Q: How does a small helical binder cover a site where oily rings lie among acidic side chains and exposed backbone? The target is a cysteine-rich CPCC domain-containing protein from Streptomyces, and the binder is a 76-residue minibinder.

Target sequence: MTFMAVRGSAEDGPYRCPCCGFVTLSERGAFEICNVCFWEDDGQDEHDASDVHGGPNHDLSLRQARQNFESIGACSEYCAQFVRDPLPEEHPDRSERYGTGTLYSWP

Starting binder: SLRERIERIYEEFRGRLAPSFLREIEKLLEEALEKDMTQREFRKSARRIFGDDADHDLHLFLKLVIRAIQEDRRAR

Structure prediction before any mutation:
């Protein structure tokens, strides 16, 4: 069984959250929680956006989380009261720089 | 401080958490502060103690504590 995940080190960061798109992550694939949308970054991205992994985001696929963020401003309704608006430096067009990470297979 | 923030989260949630979990939660939180756990270490300990089947309120509580830990680490 092959699990693909995006990884990115802090040295090459910061990184955009795959759910909300704001530059909120210091690493990729390190289970960091995005402060803007509350998505927990297990390394999911475009390659598995429609999949439900059952990990830290439970029954939530990245695709569903993105739709939730667009609709209610959080990756799920359970998190909505704990999120915040992005800071100015978290906007990708205002960020000094940000990385993209590298897709790896994980055993 | 991280302790004050974690205590505030716990006080907000303790009425929503199963009473049978409260002793283990308090033990975990104190250990996390004493050992200066990273969010990865906290996550591993929580999974060992509560398993993967934590109810919704416990899961959300643990996630809020993890966020507090990661924010504290970023501020260093």
């Amino acid at each position: 069984m092959t699990f693909m995940a995006v990884r990115g080190s802090a040295e090459d960061g910061p990184y955009r959250c795959p759910c909300c798109g704001f530059v909120t992550l210091s690493e990729r694939g390190a289970f960091e929680i995005c402060n803007v949308c509350f998505w927990e970054d297990d390394g999911q991205d475009e390659h598995d956006a429609s999949d439900v992994h059952g990990g830290p985001n439970h029954d939530l696929s990245l695709r569903q989380a993105r739709q939730n963020f667009e609709s209610i401003g959080a990756c799920s309704e359970y998190c909505a009261q704990f999120v915040r608006d992005p800071l100015p430096e978290e906007h990708p067009d205002r960020s000094e720089r940000y990385g993209t990470g590298t897709l790896y297979s994980w055993p | 401080s991280l302790r004050e923030r974690i205590e505030r989260i716990y006080e907000e949630f303790r009425g929503r958490l199963a009473p049978s979990f409260l002793r283990e939660i308090e033990k975990l939180l104190e250990e996390a502060l004493e050992k200066d756990m990273t969010q990865r270490e906290f996550r591993k300990s929580a999974r060992r103690i509560f398993g993967d089947d934590a109810d919704h309120d416990l899961h959300l509580f643990l996630k809020l504590v993890i966020r507090a830990i990661q924010e504290d680490r970023r501020a260093r």

A: It has to bury the nonpolar surface while giving polar groups partners to replace the water they lose. The starting design makes most of its contacts through helix 4, with a few from helices 3 and 1. Every structure and change in binding described here is predicted rather than measured. Each round makes one swap in the parent sequence, the best binder so far, and is judged against it.

Q: What does L60F do in helix 4?

A: L60 rests against target F82. With phenylalanine, computed binding is about the same. The ring reaches target F38, Y78 and C79 as well, and binder D57 gains a hydrogen bond to target Y78, but binder K63 loses its bond to the target's F38 backbone. The gains and the loss may cancel.

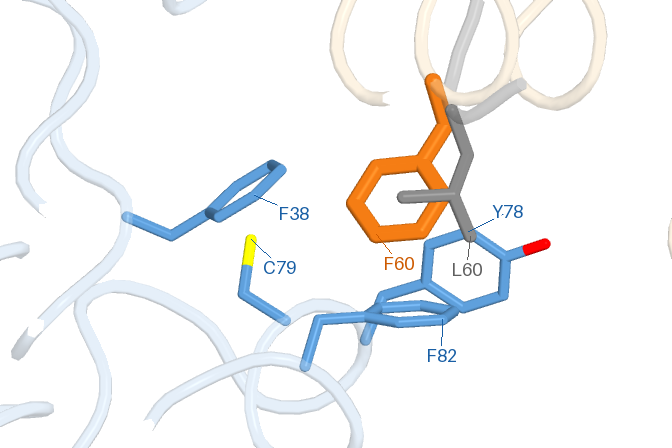
L60F, with the old side chain in gray, the new one in orange, and target F38, Y78, C79 and F82 in blue. Here and below, any dashes link polar atoms that lie close in one sampled model; some don't hold up in repeat predictions, and the text doesn't count them.

Q: And L60I, at that same contact with target F82?

A: The predicted effect is neutral. Isoleucine touches target Y78 and F82, suggesting that a similarly sized hydrocarbon can stand in here. Leucine stays.

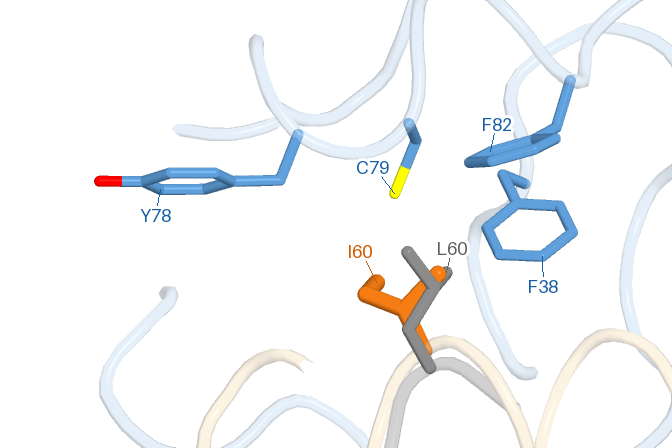
L60I beside target F38, Y78, C79 and F82.

Q: What about R67Q, further along helix 4?

A: R67 lies against target F38 and F82 and hydrogen-bonds to the F82 backbone. The swap is expected to neither help nor hurt, so it is dropped. Glutamine keeps the F38 contact and bonds to target N35, which may offset its losses and those of a few contacts elsewhere.

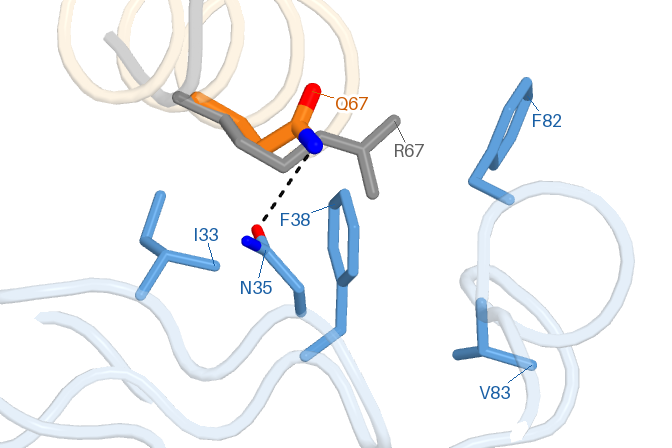
R67Q among target I33, N35, F38 and F82.

Q: How does the neighboring swap I66Y fare?

A: I66 touches I33 on a target strand. Tyrosine leaves computed binding roughly level and is not kept. It spreads over target F31, E32 and I33 and bonds to the F31 backbone, while binder Q39 and R43 lose their bonds to the target backbone. This looks like an even trade.

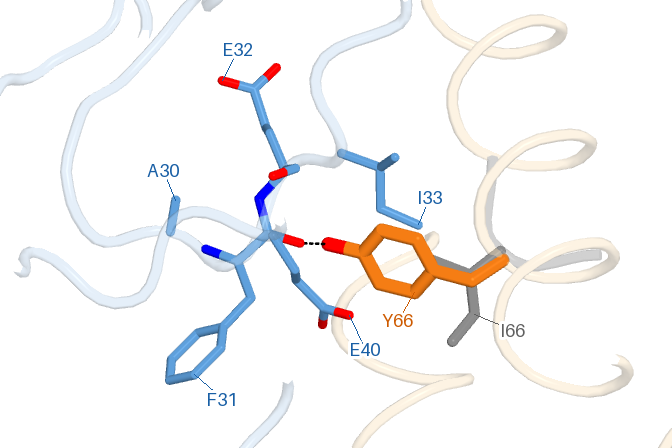
I66Y near target F31, E32, I33 and E40.

Q: What happens with K63Y?

A: K63, in the middle of helix 4, lies along target I33, F38 and E40 and hydrogen-bonds to the F38 backbone. The swap is expected to reduce affinity. The variant cannot be placed reliably on the target, so its contacts are unknown. Plausibly a rigid ring cannot replace a flexible chain with a positive tip near an acid.

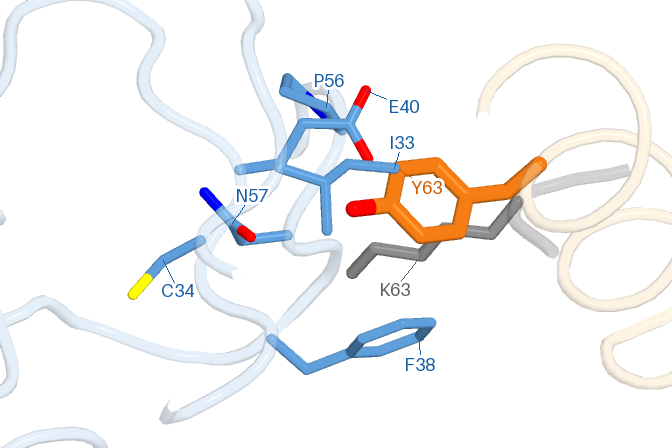
K63Y laid onto the earlier design's pose, with target I33, F38, E40 and N57.

Q: And I66V?

A: This again replaces the isoleucine touching target I33. Computed binding goes up sharply, and the variant becomes the parent sequence. Valine contacts target I33 and E40. In helix 3, binder R40 now meets target F31 and bonds to the G29 backbone, though it also nears the like-charged target R7. Binder Q39 and R43 lose their backbone bonds, and binder K63 leaves target E40. The smaller side chain may let the helices settle differently against the target.

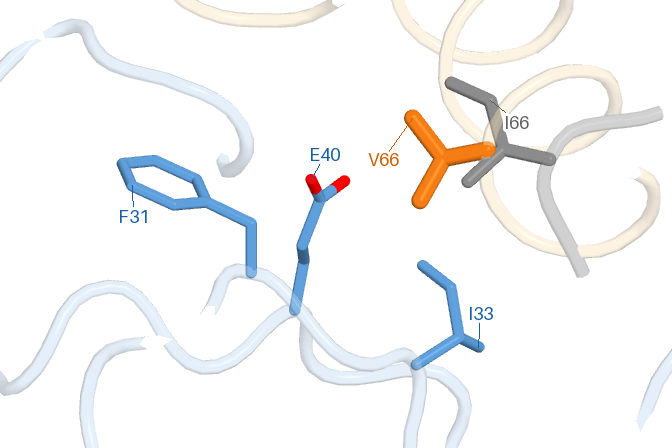
I66V with target F31, I33 and E40.

Q: With valine in place, what does Q70L do?

A: Q70, in helix 4, touches target E32 and I33 and bonds to the I33 backbone. Little change in affinity is expected, and glutamine stays. Leucine retains only E32, and binder R67 loses its bond to target F82. Gains elsewhere may compensate, including a restored bond from binder Q39 to the target's A30 backbone.

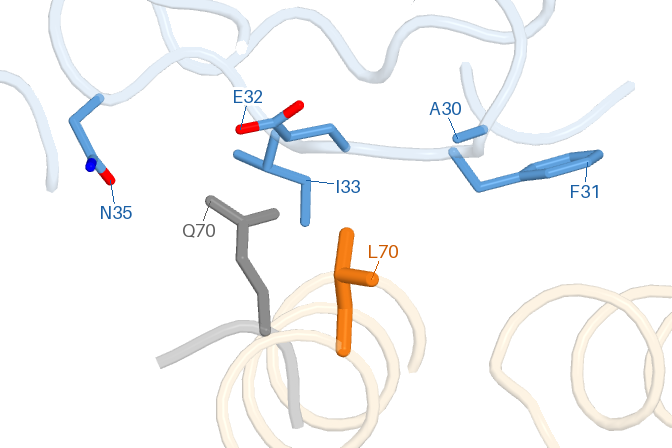
Q70L alongside target E32, I33 and N35.

Q: How about L64V?

A: L64, also in helix 4, sits against the rings of target F38 and F82. The predicted effect is strongly negative. Valine still touches both, but binder R40 leaves target G29 and F31 for a salt bridge with target E27. Perhaps the shorter side chain can reach the rings only by shifting the binder.

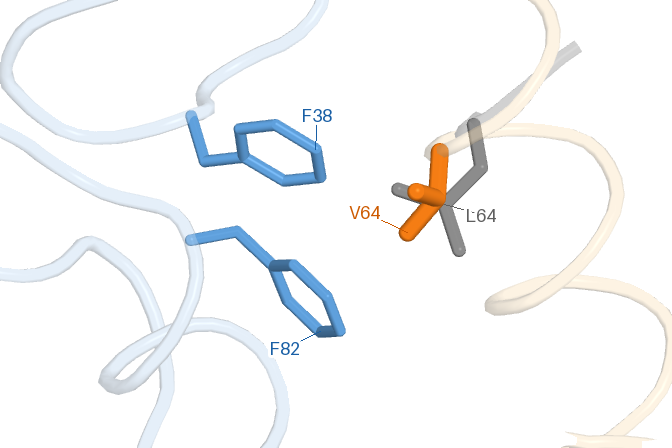
L64V facing target F38 and F82.

Q: What comes of V66H?

A: V66 contacts target I33 and E40. The histidine variant is inferior by the score. It keeps I33 and bonds to the target's F31 backbone, but gives up E40, and binder R40 loses its hold on target G29 and F31. As with isoleucine and tyrosine, the extra bulk may prevent the fit that valine allows.

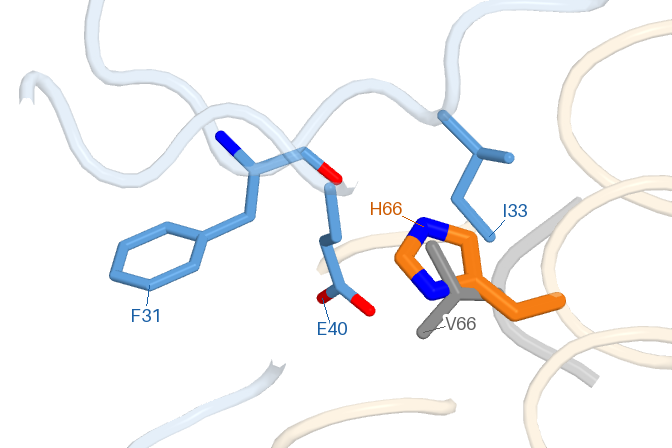
V66H next to target F31, I33 and E40.

Q: And R67N?

A: In this parent sequence, R67 touches target I33 and F38 and bonds to the F82 backbone. The swap is expected to hurt badly. Asparagine touches F38 and bonds to target N35, while binder R40 loses its contacts. Glutamine makes the same local contacts in the starting design at no predicted cost, so asparagine's shorter reach may matter, though the parent sequences differ too.

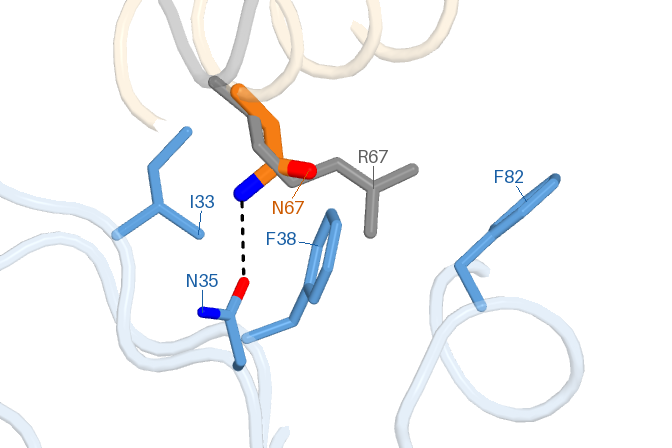
R67N with target I33, N35, F38 and F82.

Q: What does the round with L60M show?

A: Replacing the leucine on target F82 sends computed binding down steeply. Methionine touches target F38, Y78 and F82, but binder R40 loses its bond to target G29, and binder K63 loses a contact with target N57. Broader local packing may come at the expense of the fit elsewhere.

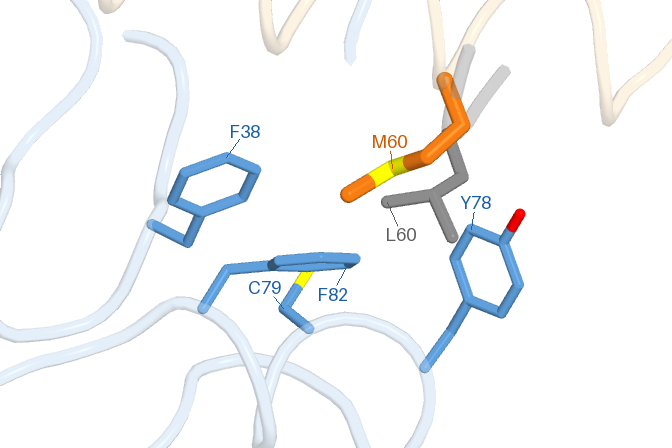
L60M amid target F38, Y78, C79 and F82.

Q: What about L60F, now on the V66 parent sequence?

A: The leucine's partner is still target F82. This time the swap is expected to reduce affinity greatly. No dependable pose emerges, so contacts cannot explain it. Since the same swap is neutral in the starting design, the arrangement with V66 may leave less room here.

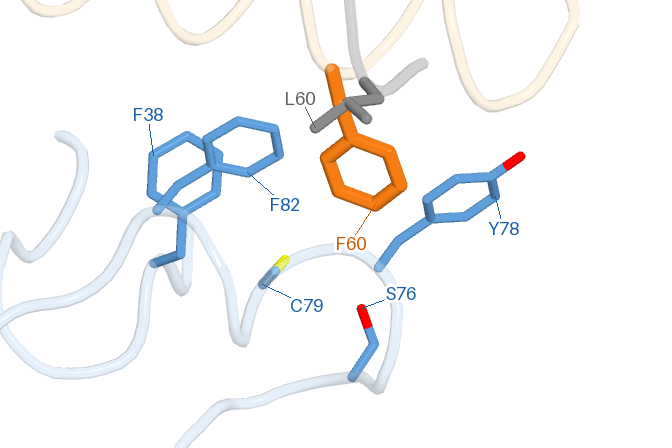
L60F near target F38, S76, Y78, C79 and F82.

Q: How does Q70M compare with the parent sequence?

A: It replaces the glutamine that touches target E32 and I33 and bonds to the latter's backbone, and it is far inferior by the score. Methionine keeps only E32, binder K63 leaves target N57, and binder R40 moves away from target R7. Leucine loses the same backbone bond with no predicted penalty, so that loss alone does not explain the result.

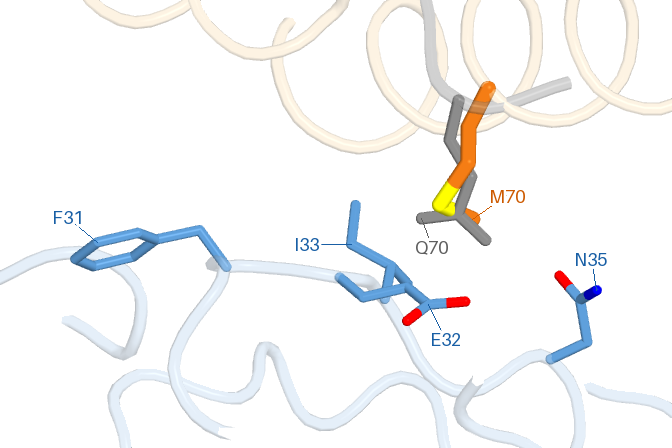
Q70M beside target F31, E32, I33 and N35.

Q: What does H59N do?

A: Binder H59, early in helix 4, touches and hydrogen-bonds to H58 in a target loop. The swap is expected to enhance affinity, and it joins V66 in the parent sequence. Asparagine bonds to the backbone of target P56 instead. A compact amide may suit this loop's exposed backbone better than a ring does.

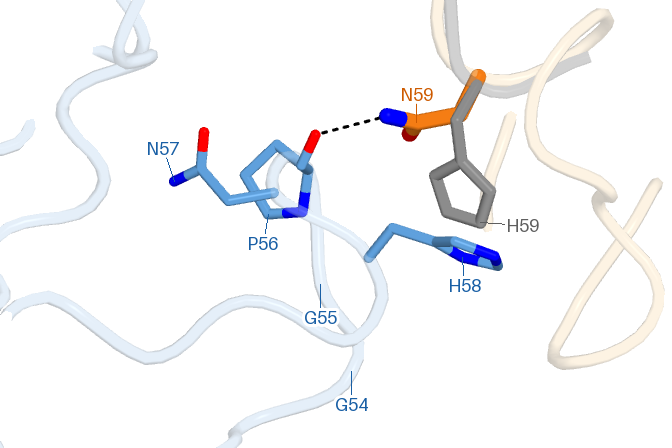
H59N at target G55, P56, N57 and H58.

Q: And L60P, next door?

A: L60 supplies a contact with target F82, and the predicted effect of proline is negative. It touches target Y78 instead. Proline lacks the backbone hydrogen that helices use for bonding, so helix strain may add to the cost of leaving F82.

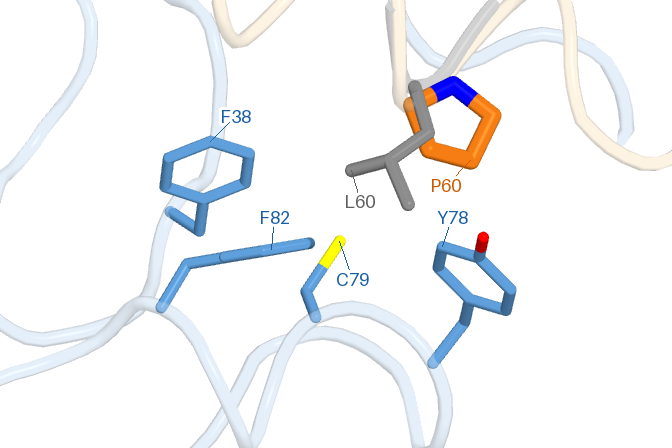
L60P with target F38, Y78, C79 and F82.

Q: What happens with E71A?

A: E71, late in helix 4, only grazes target N35. Computed binding hardly moves. Alanine makes no lasting contact with the target, which suggests that the glutamate contributes little. The parent sequence is unchanged.

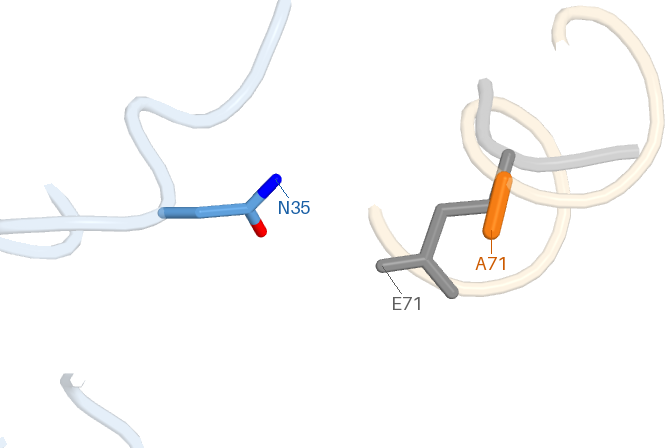
E71A near target N35.

Q: What about the charge reversal R47E, in helix 3?

A: R47 has no consistent partner on the target. The glutamate variant is superior by the score and becomes the parent sequence. E47 rests against target G55. Binder Q39 trades contact with target F31 for a bond to the A30 backbone, and binder E71 bonds to target N35. No salt bridge to the target appears. One possibility is that an acid steadies helix 3 beside the binder's positive R43 and K44.

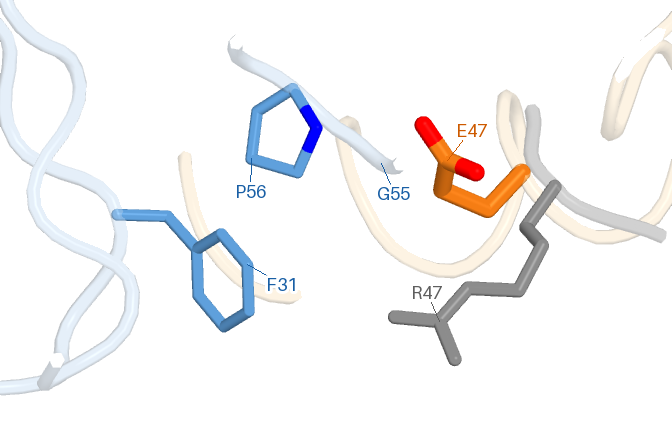
R47E by target F31, G55 and P56.

Q: How does H56I fare?

A: Binder H56, near the start of helix 4, touches target H58 and Y78. The predicted effect is negligible, so histidine stays. Isoleucine keeps both contacts, and binder N59 adds one with target H58. Filling the space may matter more here than histidine's polarity.

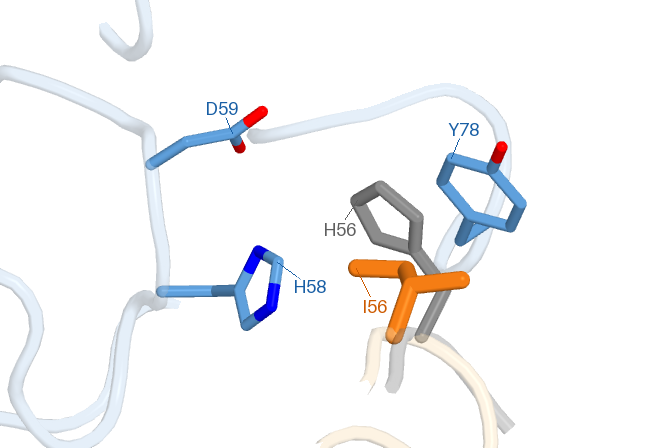
H56I with target H58, D59 and Y78.

Q: And R67Q on this parent sequence?

A: R67 still lies against target I33 and F38 and bonds to the F82 backbone. The two designs are about equal by the score, and arginine stays. Glutamine keeps both packing contacts and bonds to target N35, suggesting that reach matters more here than positive charge.

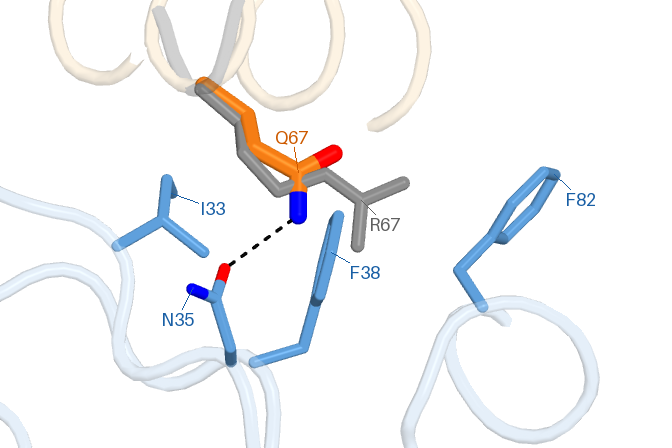
R67Q beside target I33, N35, F38 and F82.

Q: Which design is best overall?

A: The one carrying I66V, H59N and R47E. Its computed binding is far above that of the starting design, and its interface is predicted with confidence.

Final binder: SLRERIERIYEEFRGRLAPSFLREIEKLLEEALEKDMTQREFRKSAERIFGDDADHDLNLFLKLVVRAIQEDRRAR

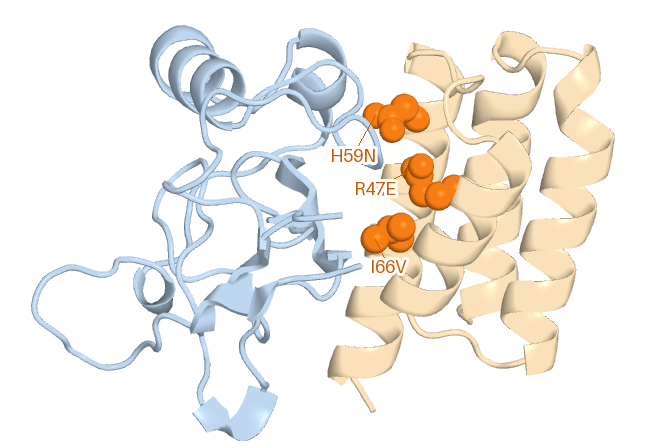
The whole final complex, with the target in pale blue, the binder in pale orange and the side chains that differ from the start as orange spheres.

Q: So what does this target want from a binder?

A: The predictions favor a helix 4 with leucines at 60 and 64 against the target's aromatic patch around F38 and F82. They favor a small valine at 66, over target I33 and E40, and a lysine at 63 that reaches the target's F38 backbone and N57. Binder position 67 suits a long polar side chain, either arginine or glutamine.

Around that core, they favor asparagine at binder 59 and glutamate at binder 47, facing the target's G55 and P56 loop. Binder R40 on target G29 and F31 accompanies the largest predicted gain. Binder R43 and R74 form modelled salt bridges with target E40 and E32, respectively, though no swap tests these three arginines. Binder positions 56 and 71 tolerate isoleucine and alanine, respectively, and 70 accepts glutamine or leucine.

The predictions argue against shortening binder 64 to valine or 67 to asparagine, placing tyrosine at 63 or methionine at 70, and enlarging 66. With V66 present, they also disfavor methionine, phenylalanine and proline at 60. Extra contacts alone do not ensure better computed binding, and a swap tolerated in one parent sequence can be costly in another.